The target is the C-terminal domain-containing protein of a TetR/AcrR family transcriptional regulator. The nanobody was modelled against a mostly helical site that mixes hydrophobic and charged side chains.

Target sequence: MEQKTDLRILRTYRSLNEAFTGLMEEKRFEDITVGELCERAMIRRTTFYKHFADKYEYFTFYIKEMRESFESSLAPDIAAYHADSYFISMGRELYNFISEHKKFVENMMESNMLSSLLDLLYDLIKRDLTELILDEYRRRGEKPKRADCEMTAAFYSGGLIYTMRWWQESGIDVTEEDFCAALNRLLGPALNGGIPGR

Starting nanobody: EVQLVESGGGLVQPGGSLRLSCAASGRREYIPLSGWFRQAPGKGRELVASIFSYRDRTYYPDSVEGRFTISRDNAKRMVYLQMNSLRAEDTAVYYCAAASLKGSGDYYEYWGQGTQVTVSS

The predicted pose of the binder on its target:
Amino acid sequence: MEQKTDLRILRTYRSLNEAFTGLMEEKRFEDITVGELCERAMIRRTTFYKHFADKYEYFTFYIKEMRESFESSLAPDIAAYHADSYFISMGRELYNFISEHKKFVENMMESNMLSSLLDLLYDLIKRDLTELILDEYRRRGEKPKRADCEMTAAFYSGGLIYTMRWWQESGIDVTEEDFCAALNRLLGPALNGGIPGR
Amino acid sequence: EVQLVESGGGLVQPGGSLRLSCAASGRREYIPLSGWFRQAPGKGRELVASIFSYRDRTYYPDSVEGRFTISRDNAKRMVYLQMNSLRAEDTAVYYCAAASLKGSGDYYEYWGQGTQVTVSS
Repeated sequence: MEQKTDLRILRTYRSLNEAFTGLMEEKRFEDITVGELCERAMIRRTTFYKHFADKYEYFTFYIKEMRESFESSLAPDIAAYHADSYFISMGRELYNFISEHKKFVENMMESNMLSSLLDLLYDLIKRDLTELILDEYRRRGEKPKRADCEMTAAFYSGGLIYTMRWWQESGIDVTEEDFCAALNRLLGPALNGGIPGR
Repeated sequence: EVQLVESGGGLVQPGGSLRLSCAASGRREYIPLSGWFRQAPGKGRELVASIFSYRDRTYYPDSVEGRFTISRDNAKRMVYLQMNSLRAEDTAVYYCAAASLKGSGDYYEYWGQGTQVTVSS
């Protein structure tokens, strides 16, 4: 009995995430109901409410799960990145996600939870860039002000997220290679701990 | 392929404490559920703690509730089991296990080799 409880919870999460992904390919978040989500997932509403108070709490869970899954798909170890290579790799991953999940992204762009999604992505990228910029200084035996590293990270993270938003809204068709080349032209010394271009 | 390796087992007196560690290595994969199991000689394997990445929600059977604490450190790819107030009946091989969202959800997909814990005066 007890050892199956955690696996049942995991299966519930899988079923809900699959159902939600499918529904987001069909309609905006506002238009998805808990009943519809549960029906698609083949779970009872009472099971849903054991885990989540409403669809908004479920959305937060879904996005955090996506974020952690996305982090796991990056190169083998975040410590192997410099801040500039991380920035380009993250841009490439976001480009590929948008290209592979067009209907999901289209409906998400029109949803009332878009800003929550963008904030979560911004926070992830800013956190990682901050630590990578700090690591550049540490390798040189320097003691940078954390606030300066955070400001640089905030600038690049915000720029990336809103560049992706602009690109999606514009409908401009660009290859992955051209998109990454454009991002590469935006790299500056601050991202490398004050060292000009890598 | 994800690989799990336990450490920290050993001999301890009743009432003592021990901390087990589980290190993940190999292919990086998202692991929403981690657990510790134990198996005493001639008995089936039983869950003693589990932890979800979401909110670090934990679960413990009554036999260890209040004595064992599971925790994790995702940056280090580590899962821990703090065992306090150990009893002779806690003597077993302890296994670290993990389940992903890509599996069937009917079992833990990844297992370590086990580490022996012996509680004896």

All structures and binding effects here were computed, and it would take experiments to confirm them. Numbering is sequential along each chain, not an antibody scheme. Replacements are always in the nanobody, and each variant was built on and compared with the working design, meaning the best so far.

## Variant 1: L33I, Y59R

Leu33 in CDR1 rested against target Asp6 and Leu10, while Tyr59 in CDR2 had no steady partner. The predicted effect was negative, and the nanobody could not be placed reliably. Isoleucine branches closer to the backbone and may have fitted poorly, though either replacement could be responsible.

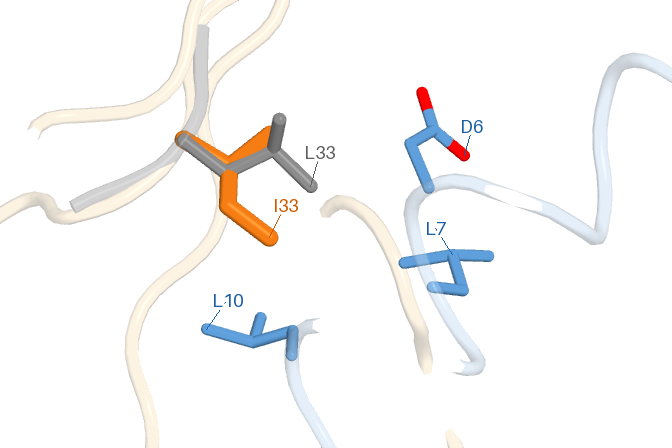
L33I on the earlier pose near target Asp6 and Leu10, with the old side chain gray, the new one orange and target residues blue. Throughout, dashed lines are the polar contacts of just the one model drawn; the description keeps to bonds found in a majority of the models.

## Variant 2: S53Y, Y108K

Ser53 in CDR2 hydrogen-bonded to target Glu68; Tyr108 in CDR3 bonded to target Asp6 and touched Leu7. The pair was expected to hurt. No dependable pose emerged, perhaps because tyrosine crowded position 53 or lysine lacked the ring's packing surface at 108.

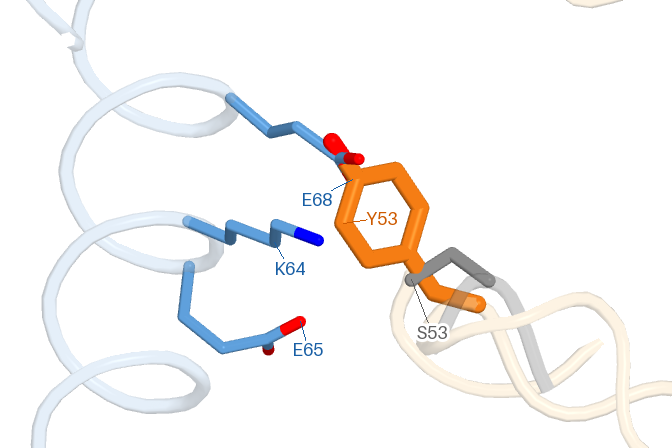
S53Y on the earlier pose near target Lys64, Glu65 and Glu68.

## Variant 3: Y54W, D106Y

Tyr54 in CDR2 lay against target Phe52 and Phe61, and Asp106 in CDR3 formed a salt bridge with target Arg11. These replacements were predicted to be harmful. The new contacts were uncertain, but an oversized ring or the missing charge could explain it.

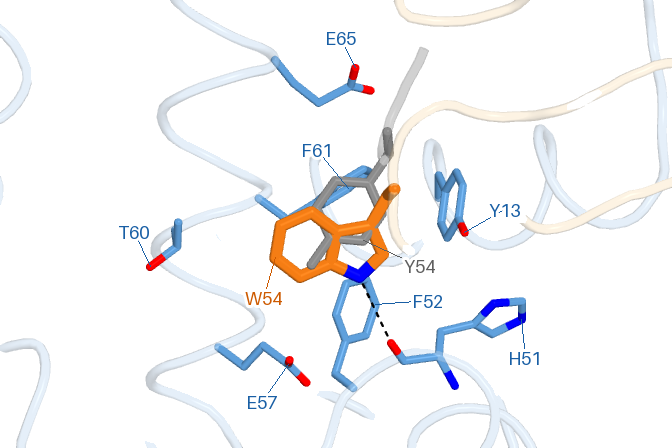
Y54W among target Tyr13, Phe52 and Phe61.

## Variant 4: L33F, S50H, L101N

Leu33 touched target Asp6 and Leu10, Ser50 in CDR2 hydrogen-bonded to that aspartate, and Leu101 in CDR3 met target Leu10 and Arg14. The combination was expected to reduce affinity and gave no trustworthy placement. Crowding around Asp6 and lost hydrophobic surface at 101 were both plausible causes.

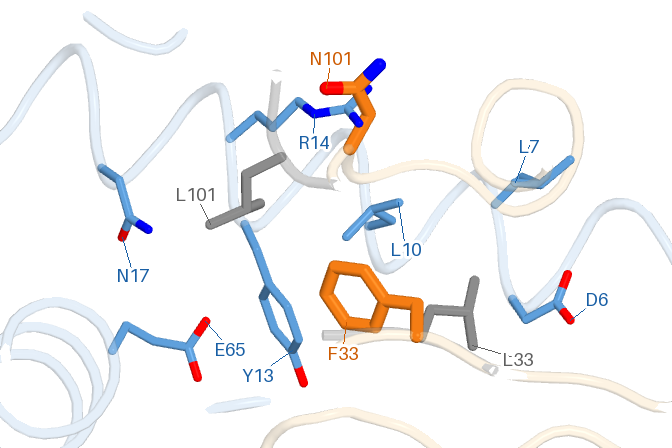
L101N and L33F on the earlier pose near target Asp6, Leu10 and Arg14.

## Variant 5: S100R, L101F, Y108R

In CDR3, Ser100 grazed target Leu10, Leu101 contacted target Leu10 and Arg14, and Tyr108 engaged target Asp6 and Leu7. The predicted effect was negative, so the starting design stayed. The pose was unresolved; two added arginines may have been unwelcome near the target's own.

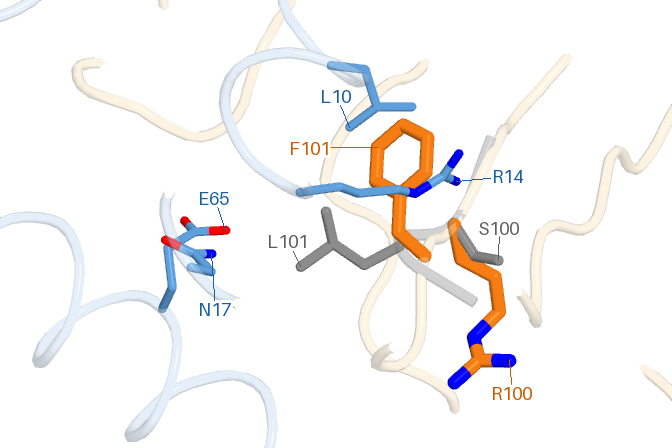
L101F and S100R on the earlier pose near target Leu10 and Arg14.

## Variant 6: R28T, R55G

Arg28 in CDR1 leaned on target Ser72, and Arg55 in CDR2 formed a salt bridge with target Glu57. Together the replacements were expected to help, and this became the working design.

Thr28 hydrogen-bonded to the Ser72 backbone, while Gly55 made no steady contact. The pose shifted: Tyr54 gained packing with target Tyr13 and Glu65 and a hydrogen bond to the latter, while Tyr30 and Ser50 lost their bonds to target Glu65 and Asp6. The new seating may have outweighed the lost salt bridge.

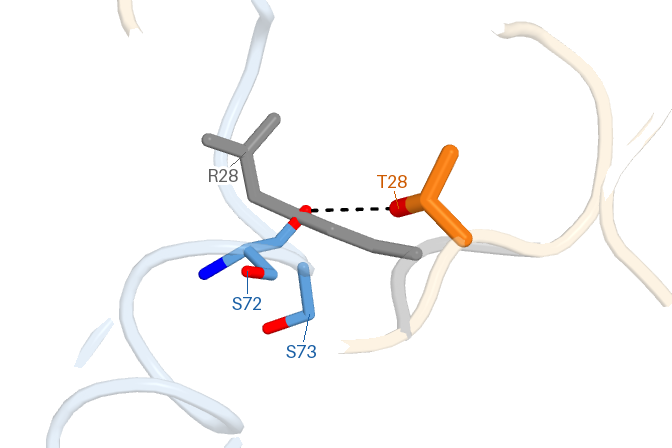
R28T near target Ser72 and Ser73, with the old binder laid onto the new pose.

## Variant 7: Y30D, L101V

Tyr30 in CDR1 now lay against target Glu68, and Leu101 against target Leu10 and Glu65. This variant was expected to hurt badly and had no reliable pose. Aspartate probably faced repulsion from the glutamates, and valine may have been too short.

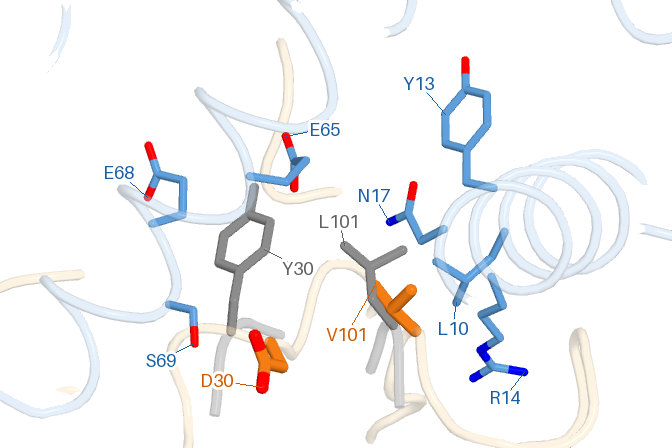
L101V and Y30D on the earlier pose near target Leu10, Glu65 and Glu68.

## Variant 8: S50N, S100M, Y107M

Ser50 lacked a steady partner, the Ser100 backbone bonded to target Arg14, and Tyr107 in CDR3 brushed target Leu7. The predicted effect was strongly negative, with no credible placement. Those sparse side-chain contacts did not explain so large a loss.

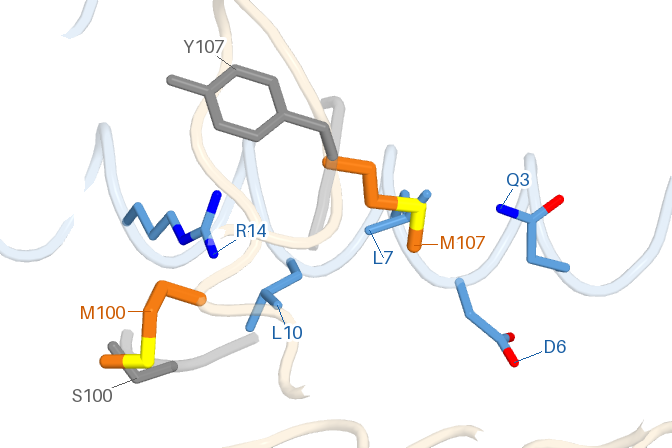
Y107M and S100M on the earlier pose near target Leu7, Leu10 and Arg14.

## Variant 9: Y30K, S100W

Tyr30 contacted target Glu68, and Ser100 held target Arg14 through its backbone. Replacing both was expected to reduce affinity sharply, and the interface could not be modelled with confidence. Lysine's charge should suit the glutamate, so losing the ring or forcing tryptophan into CDR3 seemed likelier causes.

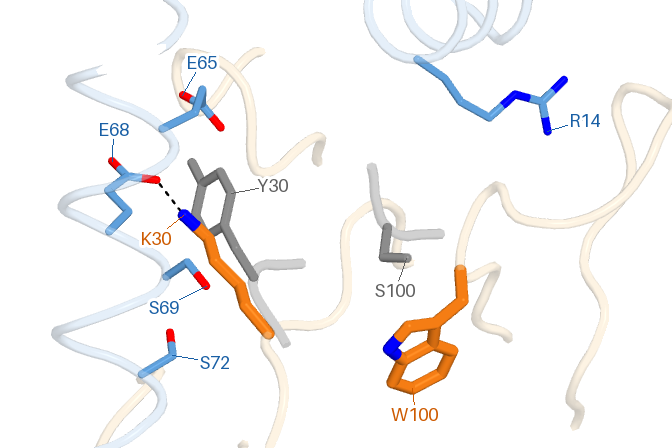
Y30K and S100W with target Arg14, Glu65 and Glu68.

## Variant 10: D56G, R57G

In CDR2, Asp56 had no stable contact, while Arg57 formed a salt bridge with target Asp6. The double glycine was predicted to be harmful.

The Gly56 backbone bonded to target Tyr13, but the salt bridge vanished. A shifted pose restored the Tyr30 and Ser50 hydrogen bonds while taking Tyr54 away from target Tyr13 and Glu65. Those losses, or a floppier loop, may have outweighed the gains.

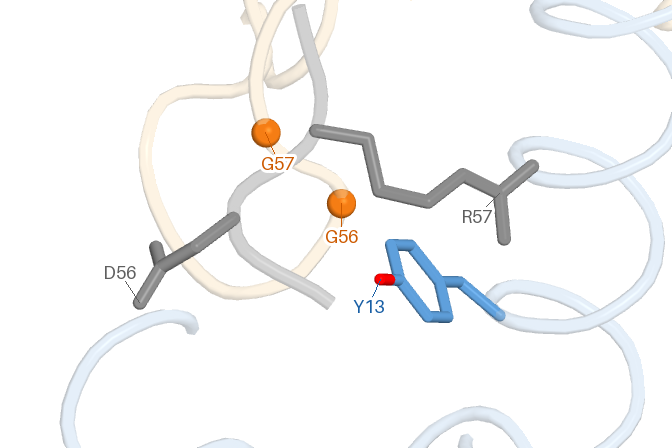
R57G and D56G near target Tyr13, with the old binder laid onto the new pose.

## Variant 11: P32A, S50L, D106S

Pro32 in CDR1 sat on target Leu10, Ser50 had no steady contact, and Asp106 paired with target Arg11. The set was predicted to be very harmful and left the pose undetermined. Reduced packing and the removed charge were reasonable suspects.

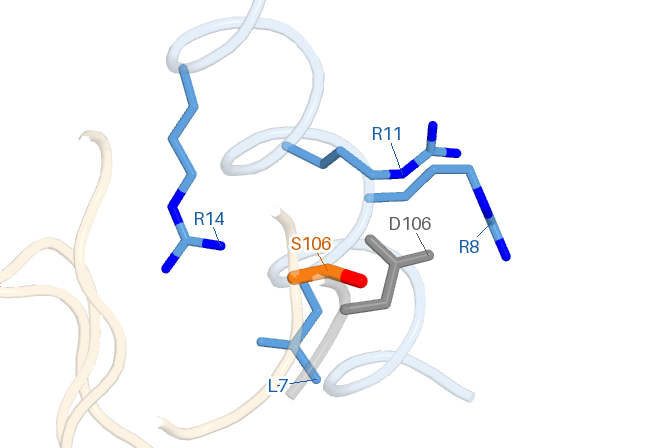
D106S on the earlier pose near target Leu7, Arg11 and Arg14.

## Variant 12: E29V, Y30H, P32F

Along CDR1, Glu29 skimmed target Ser72, Tyr30 met target Glu68, and Pro32 touched target Leu10. The trio was expected to enhance affinity and was carried forward.

Val29 remained peripheral, His30 hydrogen-bonded to target Glu65 and Glu68, and Phe32 reached across target Leu10, Tyr13 and Phe61. Ser50 regained its bond to target Asp6, and Tyr54 traded target Glu65 for Phe52. Fuller coverage of the hydrophobic patch and a polar ring beside the acids probably contributed, although no replacement was tested alone.

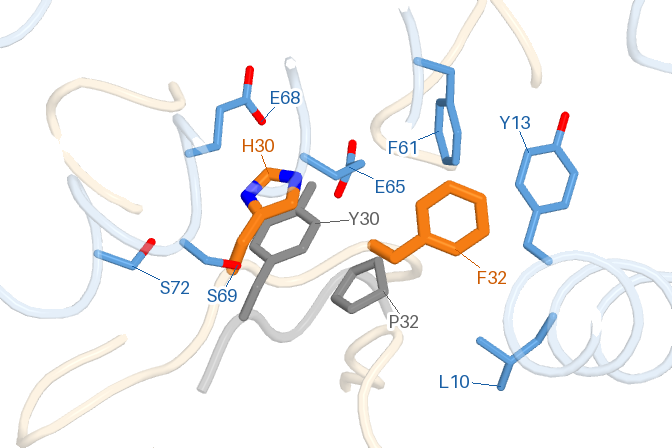
Y30H and P32F with target Leu10, Tyr13, Phe61, Glu65 and Glu68.

## Variant 13: G55K, G103Q

Gly55 had no steady partner, and Gly103 in CDR3 only grazed target Arg14. The predicted effect was positive, and both replacements joined the working design.

Lys55 restored a salt bridge to target Glu57, Gln103 made a backbone hydrogen bond with Arg14, and Leu101 gained packing on that arginine. The charge pairing may have helped, which would suggest that variant 6 improved despite losing it.

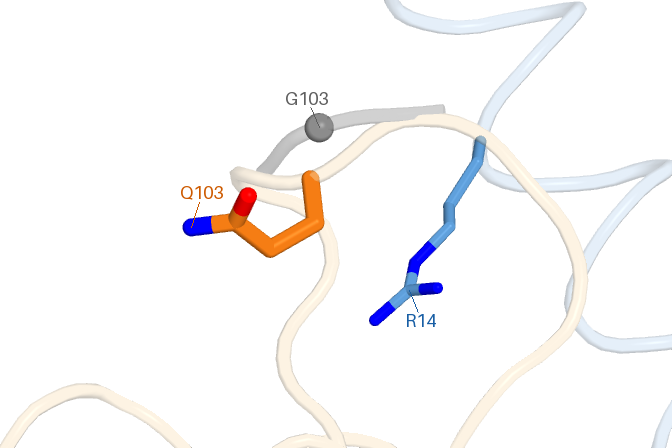
G103Q beside target Arg14.

## Variant 14: V29L, G105Y

Val29 lightly touched target Ser72, and the Gly105 backbone in CDR3 bonded to target Arg14. This pair was expected to hurt greatly, and no convincing pose resulted. Glycine may allow a turn that tyrosine cannot easily adopt.

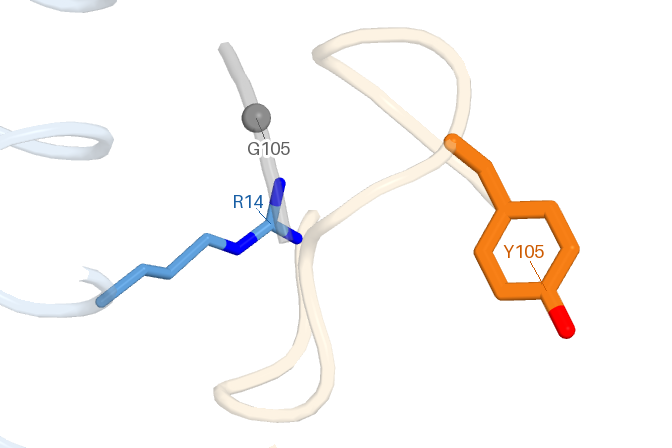
G105Y on the earlier pose beside target Arg14.

## Variant 15: Y54N, L101N

Tyr54 nestled among target Tyr13, Phe52 and Phe61, while Leu101 contacted target Tyr13, Arg14, Phe61 and Glu65. The two asparagines were predicted to be very harmful. Their contacts could not be assigned, but small polar amides would probably cover this aromatic patch poorly.

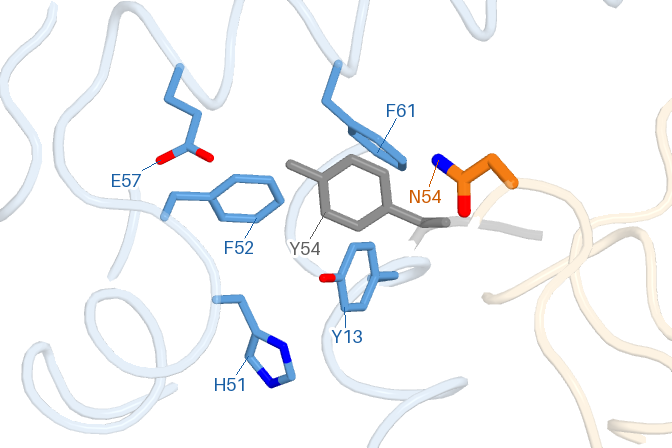
Y54N on the earlier pose near target Tyr13, Phe52 and Phe61.

## What the predictions favor

The best design was variant 13, carrying R28T, E29V, Y30H, P32F, R55K and G103Q relative to the start. It was predicted to be far better than the starting nanobody, with moderate confidence in its interface.

Final sequence: EVQLVESGGGLVQPGGSLRLSCAASGRTVHIFLSGWFRQAPGKGRELVASIFSYKDRTYYPDSVEGRFTISRDNAKRMVYLQMNSLRAEDTAVYYCAAASLKQSGDYYEYWGQGTQVTVSS

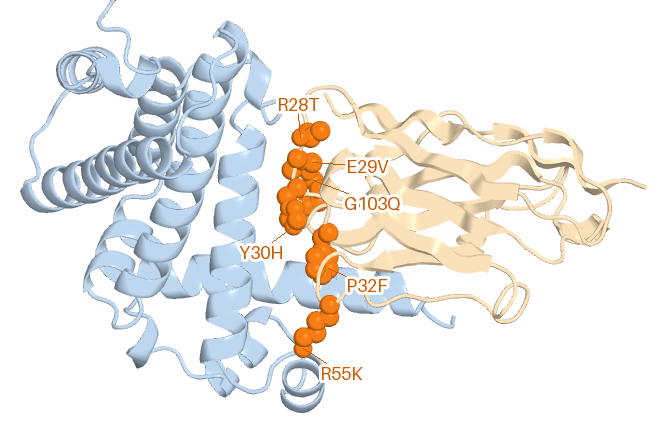
The final complex, with the target pale blue, the binder pale orange and side chains that differ from the start as orange spheres.

The predictions favor aromatic or hydrophobic side chains at binder positions 32, 54 and 101, covering the patch formed by target Leu10, Tyr13, Phe52 and Phe61. Around it, they favor partners for the target's acids: a hydrogen-bonding ring at 30 for Glu65, a positive charge at 55 for Glu57, and hydroxyls at 50 and 108 for Asp6. They also favor a CDR3 that holds target Arg14 through backbone hydrogen bonds and a salt bridge from binder Glu109.

Because replacements always came in groups, the warnings are tentative. The predictions argue against aspartate or lysine at 30, larger residues at 50, 100 or 105, paired glycines at 56 and 57, and giving up the binder's Leu33, Tyr54, Leu101, Asp106 or Tyr108.